Client: The target is a PepSY domain-containing protein, possibly just one domain of it: MKHILTAAALMLASGLASAAADCPKAPQNQWLPVLEMQKKIVNEYGFAIKRFVTDGNCYEIYGWGLNEAKTKFVEVEVYFNPVTGAIVKKKARD

The starting design is a 94-residue minibinder: MTPLEKMIEFIKAVIEMDENGELDEEDFEEEEKEFFELLGPVVQDPQLQATAQEILSLYLENADDGEFTKKGFIRFLKKALKFLEEEKEELENQ

Here is the predicted structure of the unmutated complex.
């Protein structure tokens, strides 16, 4: 009896974790204001923002950022902790 | 041509394409990609670091509702053109 419930419950929980980044849960009144976050993204990180959205517990952009060699801009998808503004995940499309 | 002159010439060409009805409302991704490829050499020039940063700020300012449309892109290009032509004149007069 004890082993039947454990297997079914665990499989349902794993479907939420794979598509985006995991940002810490925080009340939205603790999130950086959208304009302040956007200015940080541009001025401190040097990204161009084509699209800015909320994705779960993260701020997320689609846009452009320098490659590692700093020779050209490439398409990027970047997730940010909305309270601290720190990068949580960056994906570059080279 | 210099990196700045290449960017100015490209911007003028895209604005002309739009004026002639040749820029697709839903498919201007090649023009965006080329713009950001031309921005790479500008960012690499130490004398142009502030110029590049202002371009990123102008790009942000012209997004509509967290998304960048063709209309926003053209508005951005027109503002960028004016700014870049002024920067070019200042550099030539030093």
């Amino acid at each position: 009896m004890k082993h039947i419930l454990t297997a079914a419950a665990l499989m349902l929980a794993s479907g939420l974790a794979s598509a985006a980044a995991d940002c810490p849960k925080a009340p939205q009144n603790q999130w950086l204001p959208v304009l302040e976050m956007q200015k940080k993204i541009v001025n401190e990180y040097g990204f161009a923002i084509k699209r800015f959205v909320t994705d779960g517990n993260c701020y997320e952009i689609y846009g452009w950022g320098l490659n590692e060699a700093k020779t050209k801009f490439v398409e990027v998808e970047v997730y940010f902790n909305p309270v601290t503004g720190a990068i949580v995940k960056k994906k570059a499309r080279d | 041509m210099t990196p700045l002159e290449k960017m100015i010439e490209f911007i003028k060409a895209v604005i002309e394409m739009d004026e002639n009805g040749e820029l697709d409302e839903e498919d201007f991704e090649e023009e965006e990609k080329e713009f950001f490829e031309l921005l790479g050499p500008v960012v690499q020039d130490p004398q142009l670091q502030a110029t590049a940063q202002e371009i990123l700020s102008l790009y942000l300012e012209n997004a509509d509702d967290g998304e960048f449309t063709k209309k926003g892109f053209i508005r951005f290009l027109k503002k960028a053109l004016k700014f870049l032509e002024e920067e070019k004149e200042e550099l030539e007069n030093q």

How does it sit on the target?

Consultant: Its second and third helices do most of the touching. On helix 2, F36 lies against target A48, W64 and F73, while binder L39 and V43 also meet F73. Binder E32 forms a salt bridge with target K50, and binder Q44 hydrogen-bonds to the backbone of target T71. On helix 3, Q53 hydrogen-bonds to target V42 and N43, and binder L56, Y59 and L60 cover a patch including target V42, A48 and I49. All structures and outcomes here are computed predictions, not measurements.

Client: With that as the baseline, is predicted binding gained or reduced with Y59L?

Consultant: Reduced. The binder's tyrosine on helix 3 rests against target A48 and I49, whereas leucine keeps only A48. The smaller side chain probably cannot span both strand residues.

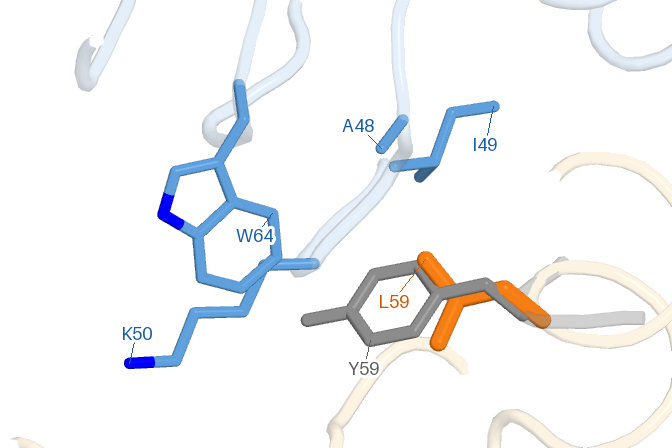
Y59L is shown with the old side chain in gray, the new one in orange, and target A48, I49, K50 and W64 in blue. Throughout, dashed lines are the polar contacts of just the one model drawn; some don't hold up in repeat predictions, and the text doesn't count them.

Client: Estimate whether E32P improves, impairs, or maintains binding.

Consultant: It likely impairs it severely. The binder's glutamate pairs with the positive charge of target K50, and the variant has no reliable predicted placement. Proline removes the charge and tends to disrupt helices, so either effect could be responsible.

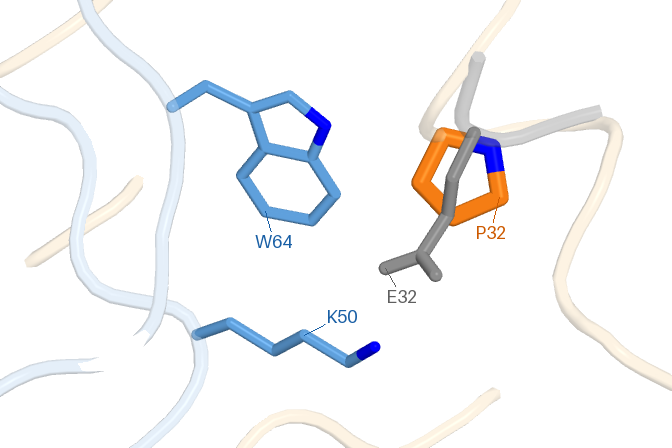
E32P is shown with target K50 and W64.

Client: If E32Y were made instead, would binding suffer?

Consultant: Yes, it is predicted to suffer badly, and the bound arrangement is again uncertain. Tyrosine suits a helix better than proline does but cannot form the salt bridge to target K50 either, which suggests that the charge itself matters.

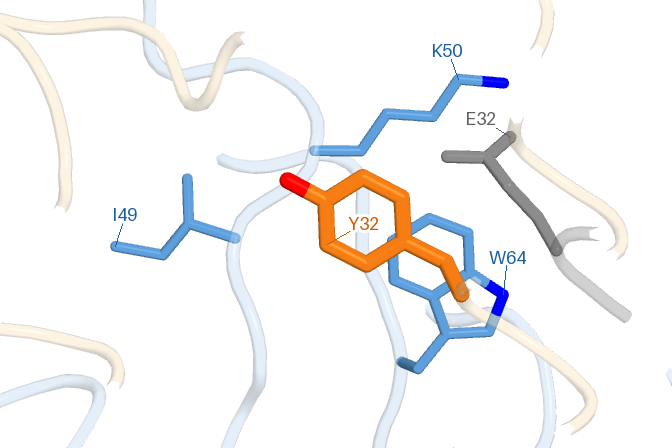
E32Y is shown with target I49, K50 and W64.

Client: Does Q44F/L56V leave binding intact?

Consultant: No, it greatly impairs modelled binding. In the baseline, binder Q44 bonds to the backbone of target T71, and binder L56 nestles against target G46, A48 and F73. Phenylalanine lacks the amide and valine has less reach, but the variant cannot be placed reliably, and this trial does not separate the mutations.

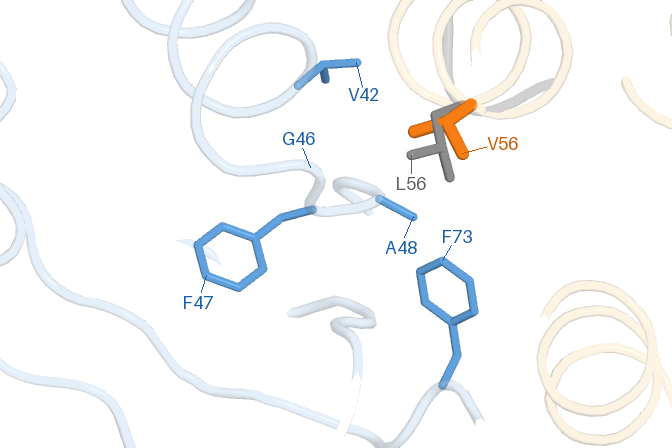
L56V is laid onto the earlier design's pose, with target V42, G46, F47, A48 and F73.

Client: Is predicted binding gained or reduced with S57M?

Consultant: Gained, so S57M joins the baseline. The serine on helix 3 only grazes target V42 and N43, while methionine settles against V42, plausibly giving that nonpolar side chain better cover.

Other contacts shift too. Binder F36 gains a backbone hydrogen bond with target F73, and binder E37 a salt bridge with target K72. Binder Q44 loses its bond to target T71, and binder Q53 and L60 let go of target V42.

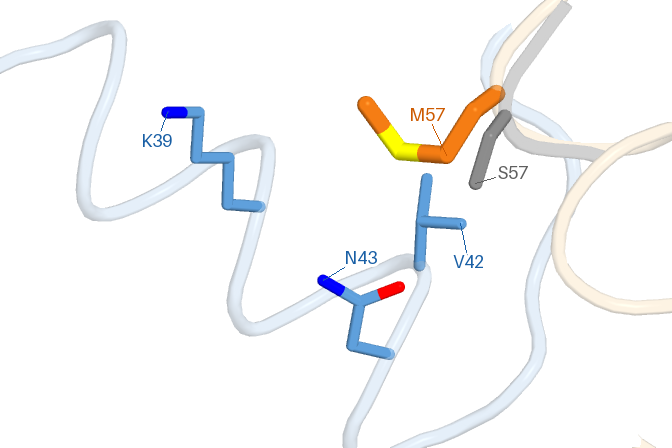
S57M is shown with target K39, V42 and N43.

Client: Estimate whether E32Y/P41N improves, impairs, or maintains binding.

Consultant: It likely impairs it heavily. Binder E32 now touches target W64 as well as pairing with K50, while binder P41 only brushes target T71. No dependable complex emerges for the variant. E32Y is the likelier cause, given its effect alone, but the share of P41N is unknown.

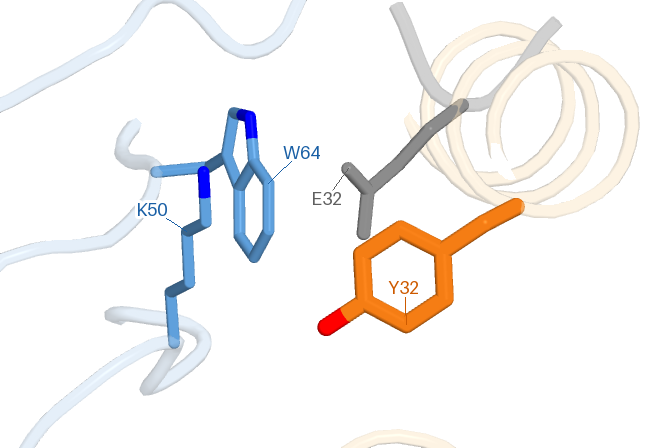
E32Y is shown with target K50 and W64.

Client: If Q44F were made alone, would binding suffer?

Consultant: Yes, predicted binding drops sharply. In this baseline the binder's glutamine hydrogen-bonds to the backbone of target K70. Phenylalanine lies against target K70 and T71 without that bond, and the recently gained links to target F73 and K72 disappear. This target loop appears to prefer a polar partner to nonpolar bulk.

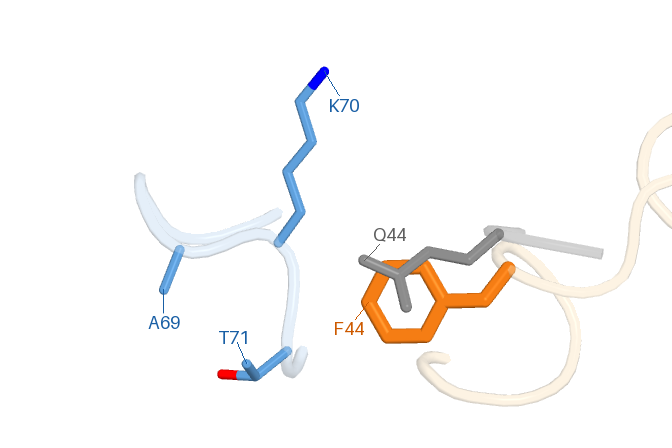
Q44F is shown with target A69, K70 and T71.

Client: Does F36V/L39D leave binding intact?

Consultant: No, the computed loss is large. Both original binder residues touch target F73, and F36 also reaches target A48 and W64. Valine shrinks one side chain, and aspartate puts a charge beside an aromatic ring. Either could be costly, but there is no trustworthy structure of the variant to consult.

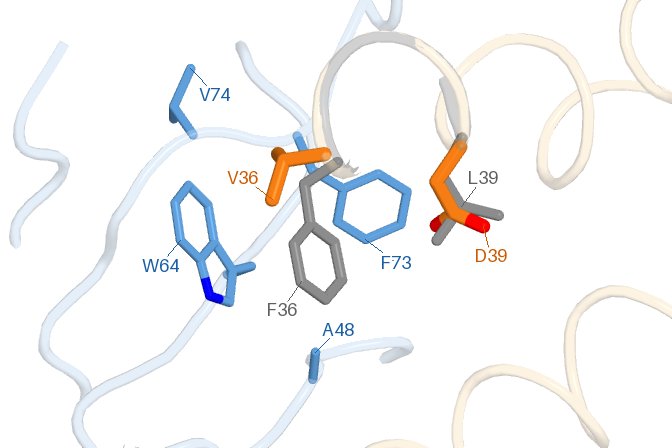
F36V/L39D is laid onto the earlier design's pose, with target A48, W64, F73 and V74.

Client: Is predicted binding gained or reduced with F36T/P41T?

Consultant: Greatly reduced, with the binder's placement unresolved. Small, polar threonine probably cannot replace a ring among target A48, W64 and F73. Binder P41 has little contact to lose, though its mutation may also contribute.

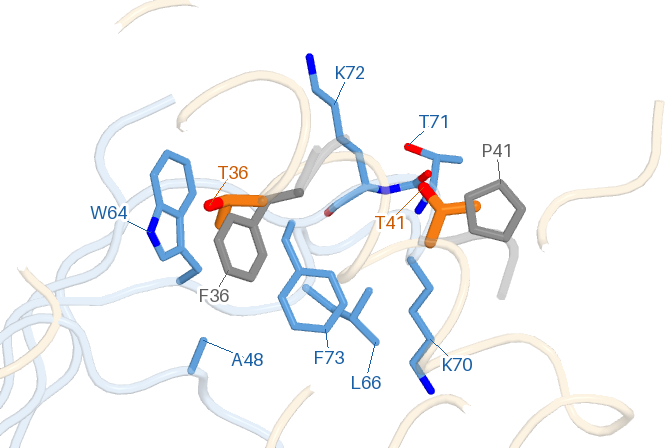
F36T/P41T is laid onto the earlier design's pose, with target residues including A48, W64, T71 and F73.

Client: Estimate whether the binder mutations D27E/V42F improve, impair, or maintain binding.

Consultant: They likely improve it, and both enter the baseline. Neither helix 2 position has a lasting contact with the target, before or after. Elsewhere, binder E32 lies closer along target K50, binder V43 reaches target L66, and binder Q44 regains its bond to target T71. The backbone bond to target F73 and the contacts with target K72 are lost. The effect may be indirect; the contacts neither explain it nor single out one mutation.

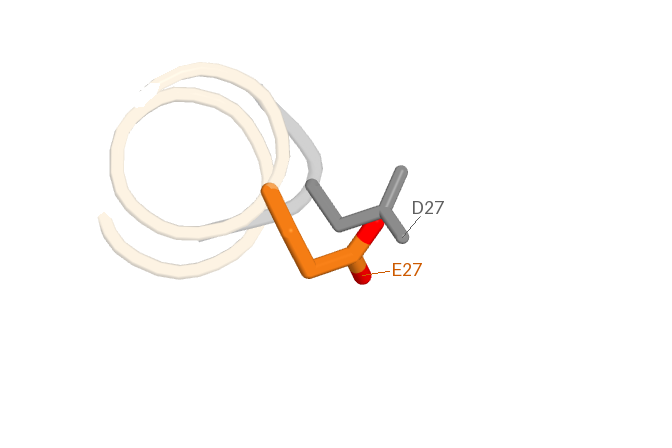
D27E is shown with no target residue close enough to be drawn.

Client: If F28L were made, would binding suffer?

Consultant: No, it is expected to hold about steady. Binder F28 on helix 2 only skims target K50, and leucine makes no consistent contact, so little seems to be at stake. The baseline keeps F28.

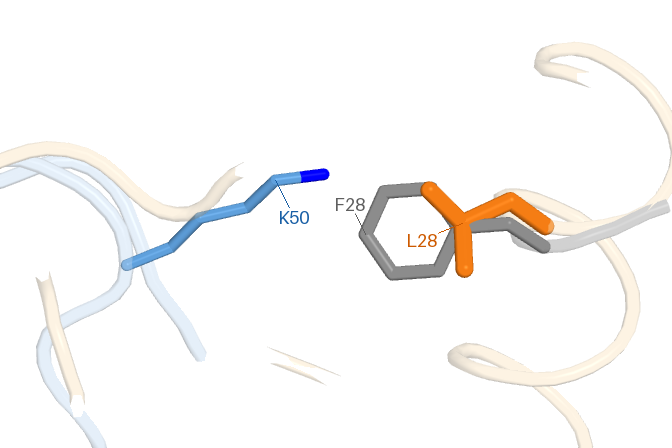
F28L is shown with target K50.

Client: Does F36Y leave binding intact?

Consultant: No, it severely impairs predicted binding. The binder's phenylalanine sits among target A48, W64 and F73, and with tyrosine the complex is no longer modelled with confidence. The only addition is a hydroxyl, so the site may lack the room or a hydrogen-bonding partner for it.

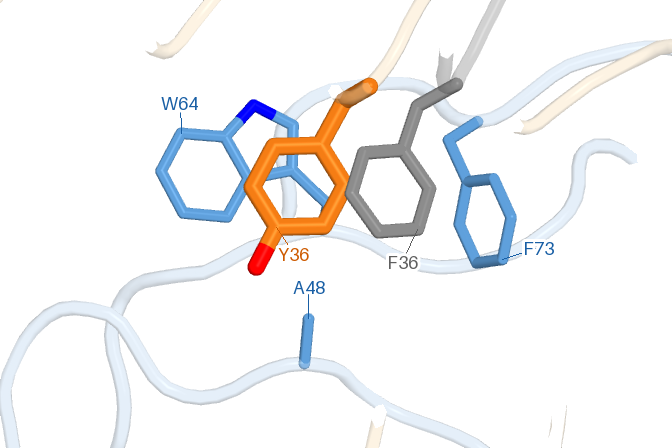
F36Y is shown with target A48, W64 and F73.

Client: Is predicted binding gained or reduced with F36L?

Consultant: Reduced, by a wide margin. Leucine keeps target W64 but loses A48 and F73, and binder L56 slips off target G46. Being hydrophobic is apparently not enough without the reach of the flat ring.

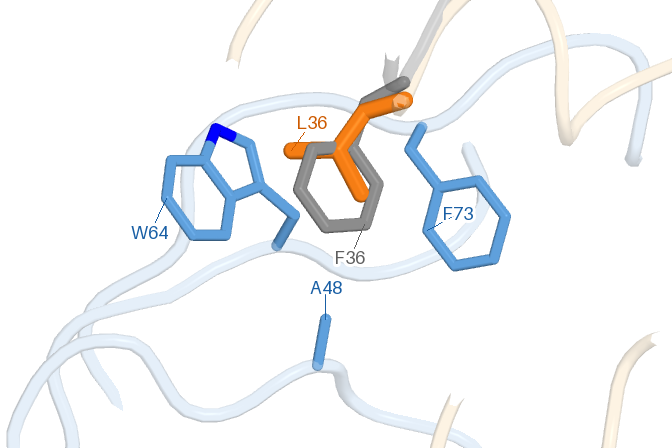
F36L is shown with target A48, W64 and F73.

Client: Estimate whether F36M/G66D improves, impairs, or maintains binding.

Consultant: It likely impairs it. Methionine retains target A48 and W64 but misses F73. In the binder's loop, aspartate keeps the backbone hydrogen bond that G66 makes with target F52. The missing aromatic contact is a plausible cause, although neither mutation is isolated.

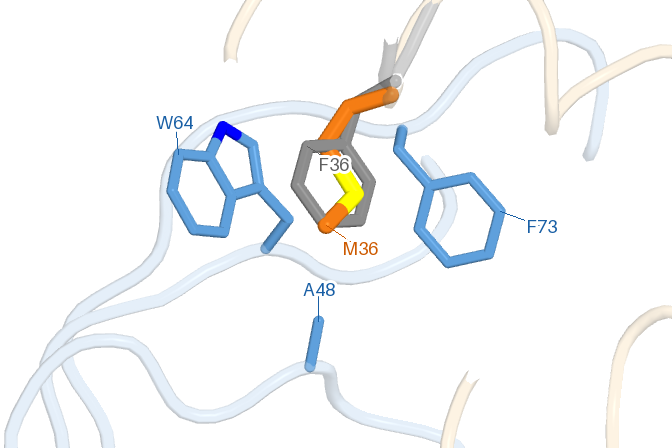
F36M is shown with target A48, W64 and F73.

Client: If F68M were made, would binding suffer?

Consultant: No, it is actually predicted to improve, and F68M joins the baseline. Either residue in this binder loop leans on target K50 and pairs with it backbone to backbone. With methionine, a further backbone-mediated hydrogen bond to K50 appears, while binder L60 loses target I49. The flexible side chain may let the loop settle more favorably.

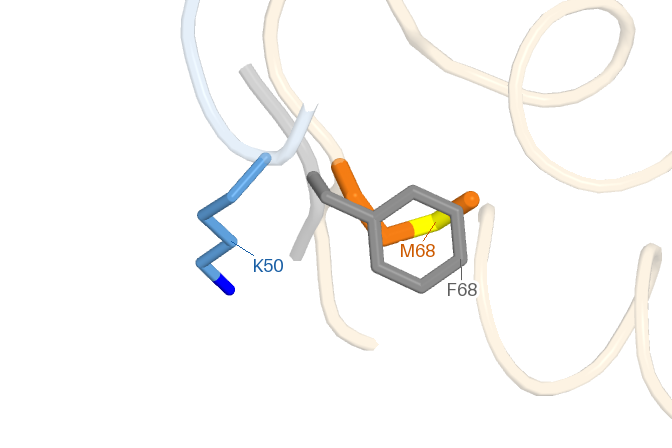
F68M is shown with target K50.

Client: Does M57L leave binding intact?

Consultant: Yes, modelled binding is essentially untouched. Leucine meets target V42 as methionine does, suggesting that either nonpolar side chain serves. The baseline keeps M57.

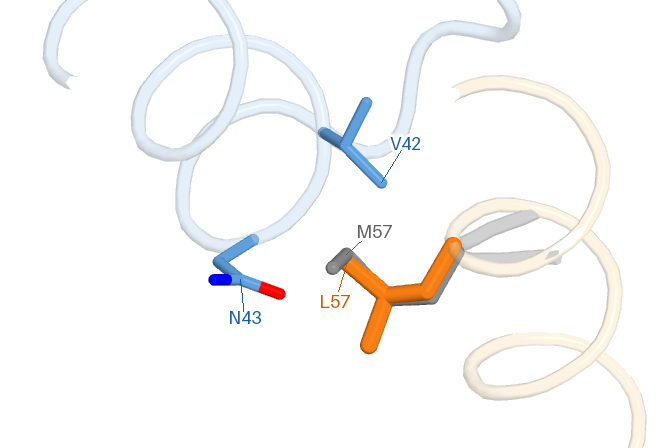
M57L is shown with target V42 and N43.

Client: Which design ranks best overall?

Consultant: The one carrying D27E/V42F/S57M/F68M, which has a confidently modelled interface and is predicted to bind far better than the start: MTPLEKMIEFIKAVIEMDENGELDEEEFEEEEKEFFELLGPFVQDPQLQATAQEILMLYLENADDGEMTKKGFIRFLKKALKFLEEEKEELENQ

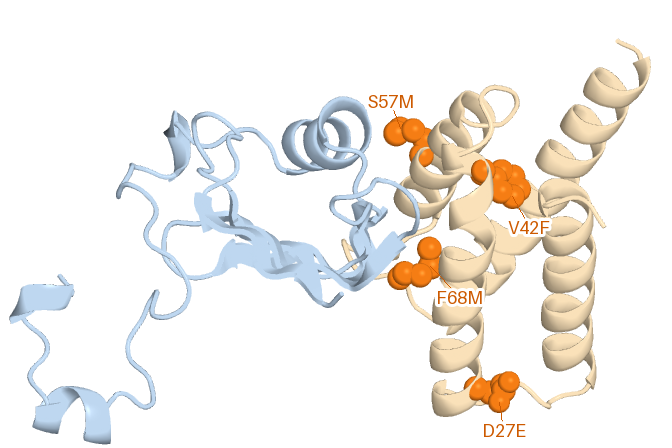
The whole final complex is shown with the target in pale blue, the binder in pale orange, and side chains that differ from the start as orange spheres.

Client: What does this target want from a binder?

Consultant: The predictions favor a nonpolar core with polar contacts around it. At the center is binder F36, against target A48, W64 and F73, flanked by binder L39, V43 and L56. On helix 3, they favor tyrosine over leucine at 59, and methionine or leucine at 57 to cover target V42.

Around that core, they favor binder E32 for its charge opposite target K50, binder Q44 for hydrogen bonding to the backbone at target K70 or T71, and binder M68 in a loop whose backbone pairs with target K50 and F52.

They argue against smaller or more polar replacements for binder F36, proline or tyrosine in place of E32, and phenylalanine in place of Q44. Aspartate at 39 and valine at 56 are also suspect, though each appears only alongside another mutation.